# Tuning a nanobody against a Helcococcus PTS EIIA protein

The target is a PTS EIIA type-2 domain-containing protein from Helcococcus, possibly just one domain of it. Its sequence: MIKEIINENLVEVNINVKNREEAIRKGGELLEKNGFIEKSYVEAMIENLKENGAYIVLAPGIAFPHARPEYGAKKIGFSIITLENAIEFGNKTNDPVKLVVCISAVDHDTHLEAFAELVDIMADEEKLNNIMNAKNKNDILKNF

The site is made mostly of helices and loops, and the binder is a 112-residue nanobody. Its starting sequence: EVQLVESGGGLVQAGGSLRLSCVASGIIIEDAGLAWYRQPPGNERDWVATIVEDSTLYADSVKGRFTVSRDNAKNTLYLQMNSLEPEDTATYYCWDLQRDIWGQGTLVTVSS

This is the structural model for those sequences.
């Protein structure tokens, strides 16, 4: 259920990255290693970043990288990484980004359900603070 | 084919209100994740609000003044804008998160 969509293998805390592309590659690698996406999907997220980078920052400090399922999504899920140092994605309102949630979706209904869960968590100030200030993977996972 | 059409923009004085509509075709809006963006003159598009099912999220600059909602029977997304300020002047767009589809935009001008 929710643990099939996100678990300790899909979470990394306080990662150091140089820029937004590296952040997405790190989050994408978690999904790829665990069988949620193919490498082609990681590359598709990077291409989408080049075109829509500012727009994937859908909440203060939070980016939601994704791509169309045909580029290599295999099952519904997401990865969560928090960044040691917040970085710029190009969104004047929501930058800098500290939280990167890469999303894999293979069909409409499951994708919508996963997105709604993420939005509910981001709208809950206590849960969002727990995630933003997480010291370990469990600090993130306990909010799901 | 999926289309999103915004309307309801116009000229309004500061302190006033407007309700924007985004009518969808080719999708069922109840089953969509949607967002409102705005593009101030000479600037890039800025995020305003997101709605997925019953879950909503707002930019700090509009929180408490703007409300996003849906009318599933009319297949329409709404943005209720209250206590408008000149800084809210922008072209407002609705965006389908899943399909990466934008509407054409509707212009809101807030005079001081």
């Amino acid at each position: 259920m929710i643990k099939e969509i996100i678990n300790e293998n899909l979470v990394e805390v306080n990662i150091n990255v140089k820029n937004r592309e590296e952040a997405i590659r790190k989050g994408g690698e978690l999904l790829e290693k665990n069988g949620f996406i193919e490498k082609s999907y990681v590359e598709a997220m990077i291409e989408n970043l080049k075109e829509n980078g500012a727009y994937i920052v859908l909440a203060p400090g939070i980016a939601f990288p994704h791509a169309r399922p045909e580029y290599g999504a295999k099952k519904i899920g997401f990865s969560i990484i928090t960044l040691e140092n917040a970085i710029e994605f190009g969104n004047k309102t929501n930058d800098p980004v500290k939280l990167v949630v890469c999303i894999s979706a293979v069909d409409h209904d499951t994708h919508l359900e996963a997105f709604a869960e993420l939005v509910d968590i981001m709208a809950d100030e206590e849960k969002l603070n727990n995630i933003m200030n997480a010291k370990n993977k469990n600090d993130i996972l306990k909010n799901f | 084919e999926v289309q999103l059409v915004e309307s309801g923009g116009g000229l309004v004085q500061a302190g006033g209100s407007l309700r924007l509509s985004c009518v969808a075709s080719g999708i069922i809006i109840e089953d969509a994740g949607l967002a409102w963006y705005r593009q101030p003159p000479g600037n890039e598009r800025d995020w305003v609000a997101t709605i997925v099912e019953d879950s909503t999220l707002y930019a700090d600059s509009v929180k408490g003044r703007f409300t996003v909602s849906r009318d599933n029977a009319k297949n329409t997304l709404y943005l209720q804008m209250n206590s408008l300020e000149p800084e809210d002047t922008a072209t407002y767009y609705c965006w389908d998160l899943q399909r990466d589809i934008w509407g054409q935009g509707t212009l809101v001008t807030v005079s001081s």

Numbering runs sequentially along each chain, not by an antibody scheme. Every effect rests on a model's assessment of the interface, so structures and outcomes alike are computed, not measured.

1. Does L97N outperform the starting design? The binder's Leu97, in CDR3, rests against target Leu58 and makes a backbone hydrogen bond to His66. No, it is predicted to underperform. The mutant cannot be placed confidently, perhaps because a polar amide suits this greasy spot poorly.

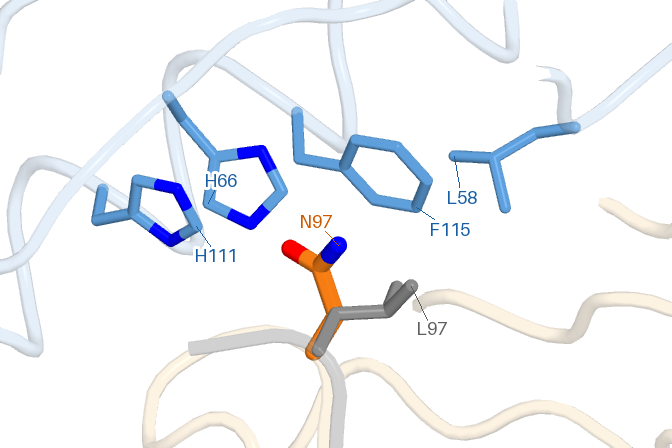
L97N near target Leu58, His66 and Phe115, with the old side chain gray, the new one orange and target residues blue. Throughout, dashed lines are the polar contacts of just the one model drawn; the text follows the consensus of the predictions, so the two can differ.

2. Would L57H make the binder better, given that Leu57 in CDR2 touches target Val119, Met122 and Ala123? Probably not; the prediction looks worse. No reliable pose emerges, and a polar ring may fit badly against this nonpolar patch.

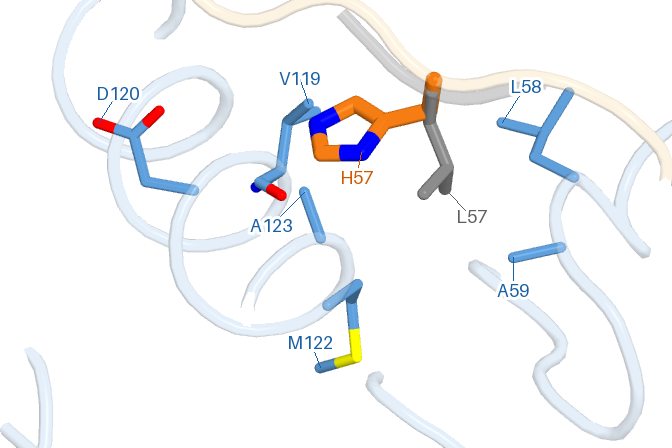
L57H laid onto the earlier design's pose, near target Val119, Met122 and Ala123.

3. Does L57F+R99T tend to improve or spoil binding? It replaces the same leucine, plus CDR3's Arg99, which grazes target His108. It tends to spoil predicted binding. The placement is uncertain, and neither substitution can be blamed alone.

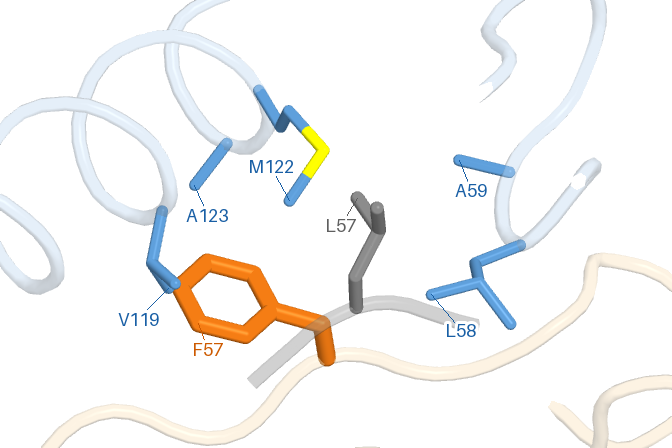
L57F near target Val119, Met122 and Ala123.

4. What happens to affinity with S55F? Ser55 in CDR2 touches target Val119 and hydrogen-bonds to Asp120 and the Ala116 backbone. Predicted affinity falls. There is no trustworthy pose, but losing the hydrogen-bonding hydroxyl is a likely cause.

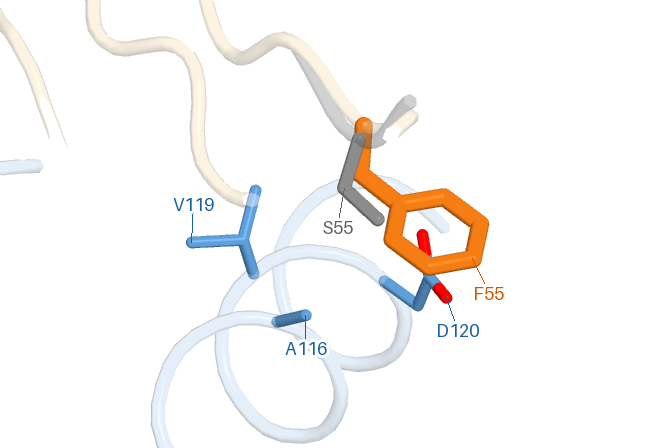
S55F laid onto the earlier design's pose, near target Ala116, Val119 and Asp120.

5. What's the effect of L97F+Q98L, in brief? In CDR3, Leu97 meets target Leu58 and His66, while Gln98 hydrogen-bonds to target His111. Strongly positive, by prediction, and this becomes the current lead. Phe97 keeps the old contacts and adds target Phe115, while Leu98 leans on target His66. Elsewhere, binder Thr50 bonds to the target's Leu58 backbone, and binder Trp95 reaches target Asn52. Burying more nonpolar surface probably helps, though the credit belongs to the pair.

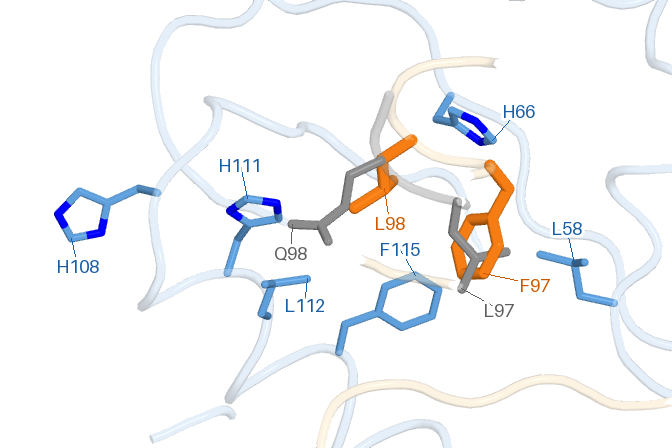
L97F+Q98L near target Leu58, His66, His111 and Phe115.

6. Is it fair to say that T56N+F97S beats the current lead? Thr56 in CDR2 skims target Val119 and Ala123, while Phe97 engages target Leu58, His66 and Phe115. No, it is predicted to do far worse, with no dependable pose. Losing the aromatic ring is a plausible cause, though it is not isolated.

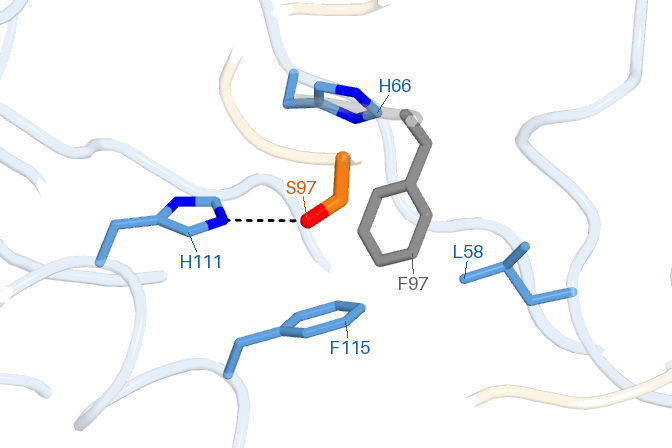
F97S near target Leu58, His66 and Phe115.

7. Would D31E help, with CDR1's Asp31 close to the like-charged target Asp109? Probably not; predicted binding looks unchanged, and the substitution is dropped. Binder Arg99 gains a backbone hydrogen bond to target Arg68, but Glu31 presumably preserves any repulsion.

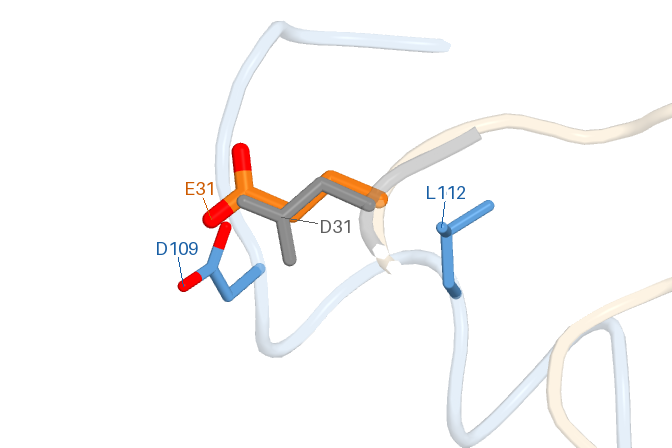
D31E near target Asp109 and Leu112.

8. Does T50R+W95S improve binding or spoil it? Thr50 in CDR2 bonds to the target's Leu58 backbone, and Trp95 in CDR3 lies against target Asn52 and Tyr55. In the model, it spoils it. Arg50 only brushes the target, Ser95 makes no lasting contact, and binder Tyr37 loses its bond to the target's Tyr55 backbone. Gains elsewhere, including a hydrogen bond from binder Asp100 to that tyrosine, apparently cannot compensate.

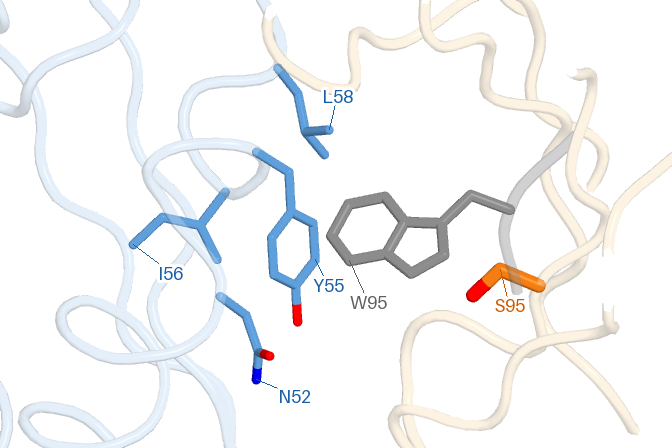
W95S near target Asn52, Tyr55 and Leu58.

9. How does affinity respond to G33I, where CDR1's Gly33 hardly reaches target Leu112? Predicted affinity rises, making this the current lead. Ile33 nestles against target Leu112 and Phe115, probably filling space that glycine leaves empty. Binder Phe97 adds target Ile103, and binder Asp46 bonds to target Thr93, although the binder's Thr50 bond and some Trp47 packing disappear.

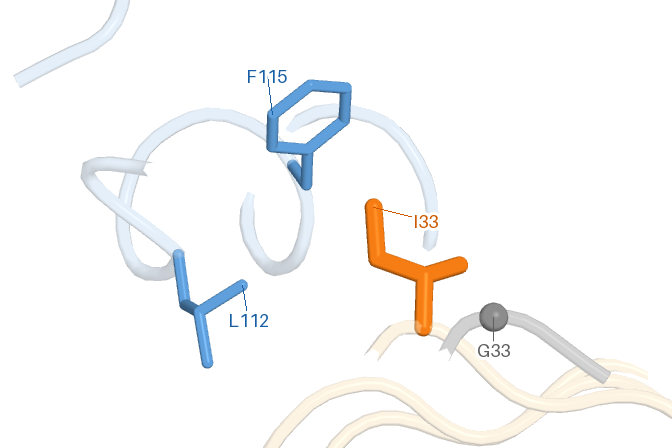
G33I near target Leu112 and Phe115.

10. In short, what does L57N+L98F do? Leu57 now touches target Met122 and Ala123, and Leu98 touches target Ala105. The computed effect is strongly negative. Asn57 merely grazes target Val119, Phe98 meets target Ala105 and Phe115, and binder Val52 loses target Leu112. Polarity at 57, bulk at 98 or both could be responsible.

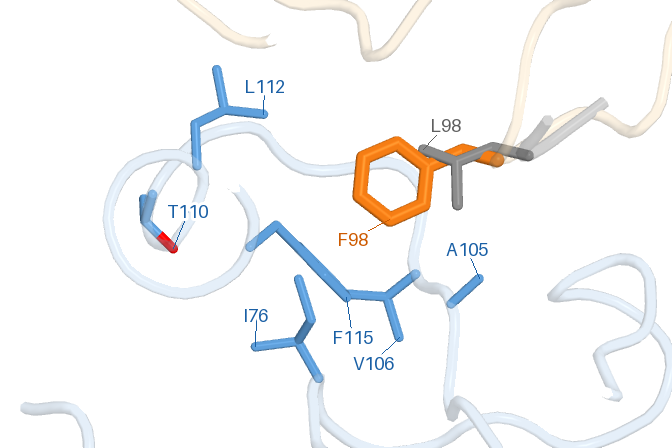
L98F near target Ala105, Leu112 and Phe115.

11. Does D100L outperform the current lead? Asp100 in CDR3 lightly touches target Asn48, Asn52 and Arg68. No, it is predicted to underperform. Leu100 does contact target Asn48, but these polar surroundings probably suit a carboxylate better.

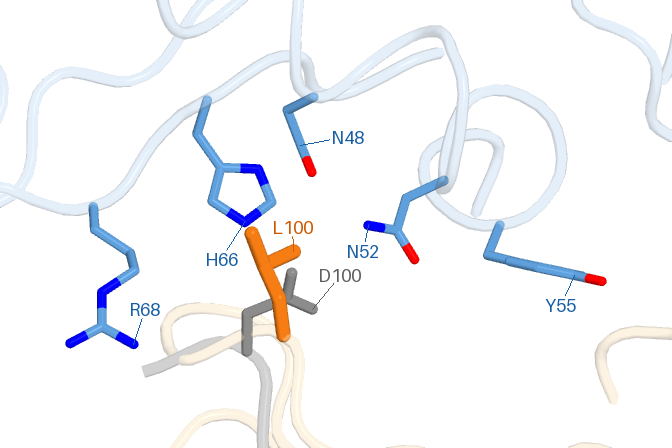
D100L near target Asn48, Asn52 and Arg68.

12. Would L57A, shortening the leucine that meets target Met122 and Ala123, make a better binder? Probably yes, the model says, and it becomes the current lead. Ala57 scarcely touches that patch, but binder Trp47 trades target Ala59 for Met122, and binder Leu98 gains target Val106 and Asp107. A smaller side chain may let the nanobody settle differently, even though its Phe97 loses the backbone bond to target His66.

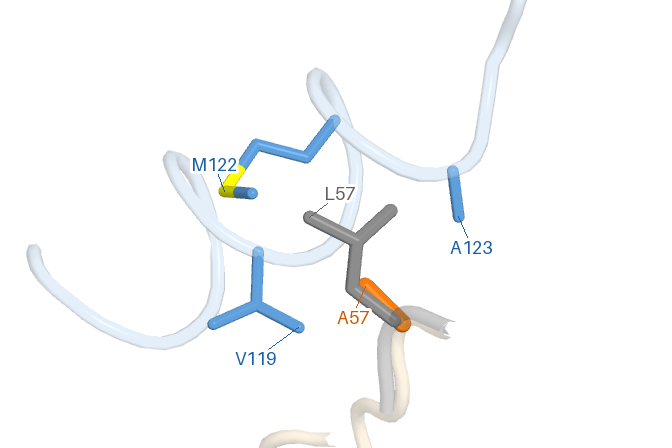
L57A near target Val119, Met122 and Ala123.

13. Does A57L+F97L tend to help or hurt? Ala57 makes only glancing contact, while Phe97 sits against target His66, Ile103 and Phe115. It tends to hurt predicted binding. Leu57 regains target Met122 and Ala123, Leu97 just skims target His66, and the binder's recent Trp47 and Leu98 gains vanish. Both reversions may contribute.

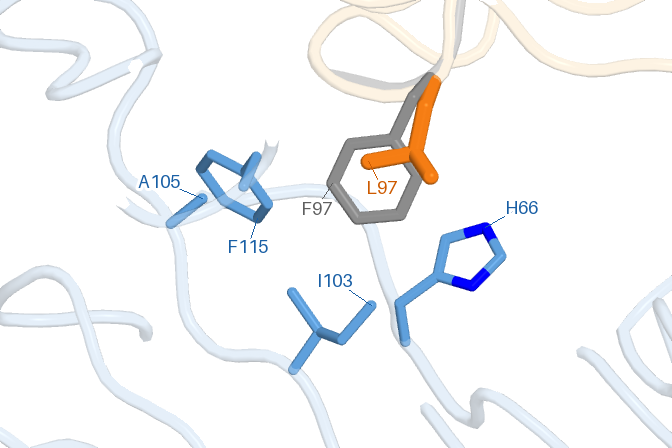
F97L near target His66, Ile103 and Phe115.

14. What happens to affinity with D31M+L98Y? Asp31 grazes target Leu112, while Leu98 contacts target Pro69, Ala105, Val106 and Asp107. Predicted affinity falls sharply. Met31 stays peripheral and Tyr98 keeps only target Ala105, suggesting that the ring fits poorly.

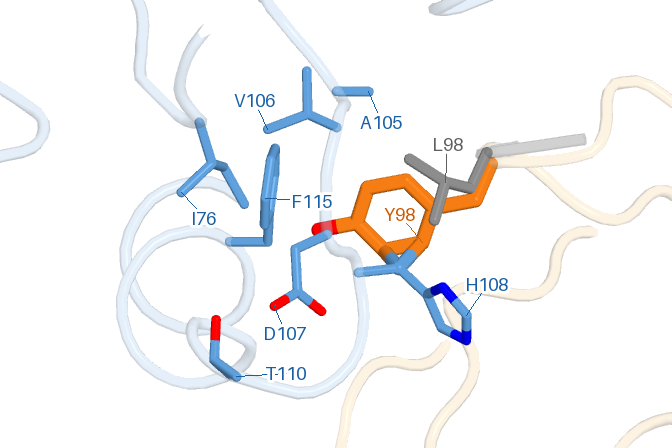
L98Y near target Ala105, Val106 and Asp107.

15. And the effect of D31N+L98Y, replacing the same peripheral aspartate and well-packed leucine? Strongly negative in the model. Asn31 makes only faint contacts, and Tyr98 touches target Ala105, His108 and Phe115. Tyrosine is the common suspect in these two mutants, though neither tests it alone.

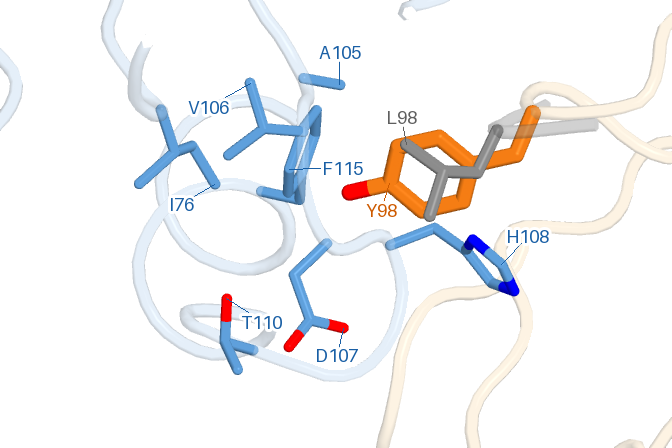
L98Y near target Ala105, His108 and Phe115.

16. Does A32V+E53W beat the current lead? Ala32 in CDR1 brushes target Leu112, and Glu53 in CDR2 rests on it. No, it is predicted to do far worse. Val32 remains marginal, Trp53 touches target Leu112 and Glu113, and binder Leu98 loses target Val106 and Asp107. The added bulk may shift the binder enough to disturb CDR3.

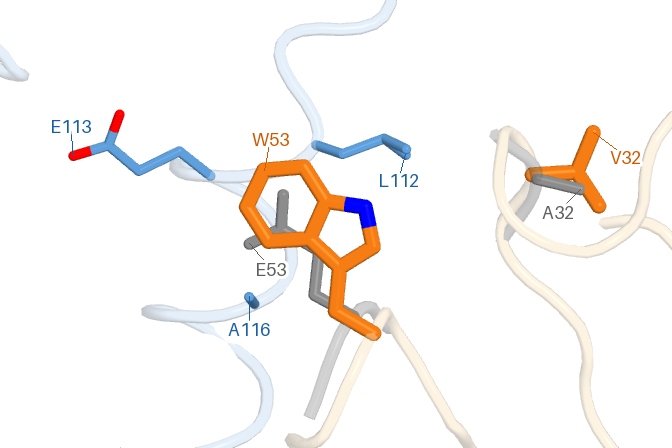
A32V+E53W near target Leu112, Glu113 and Ala116.

The best design is mutant 12, carrying G33I+L57A+L97F+Q98L. It has a confidently modelled interface and is predicted to bind far better than the start. Its sequence: EVQLVESGGGLVQAGGSLRLSCVASGIIIEDAILAWYRQPPGNERDWVATIVEDSTAYADSVKGRFTVSRDNAKNTLYLQMNSLEPEDTATYYCWDFLRDIWGQGTLVTVSS

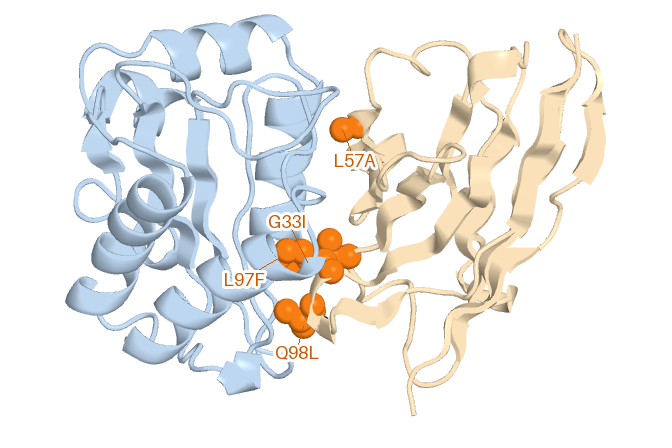
The final complex, with the target pale blue, the binder pale orange and side chains that differ from the start as orange spheres.

The predictions favor nonpolar side chains sized to fit around the target's Leu112 and Phe115. The binder's Ile33 and Val52 cover both, its aromatic Phe97 spans target His66, Ile103 and Phe115, and its Leu98 lies along the target loop from Ala105 to Asp107. At binder position 57, little alanine does best among the residues tried, despite touching less.

Around this core, the binder's aromatic Tyr37, Trp95 and Trp102 gather at target Tyr55, and its Trp47 covers target Leu58 and Met122. Polar groups are favored at binder Ser55, which bonds to target Ala116 and Asp120, and at binder Asp100, which bonds to target Tyr55.

In the binder, the predictions argue against asparagine at 97, histidine at 57, phenylalanine at 55 and leucine at 100. Aromatic rings at 98, tryptophan at 53 and the loss of Trp95 also look best avoided, though that evidence comes only from paired substitutions.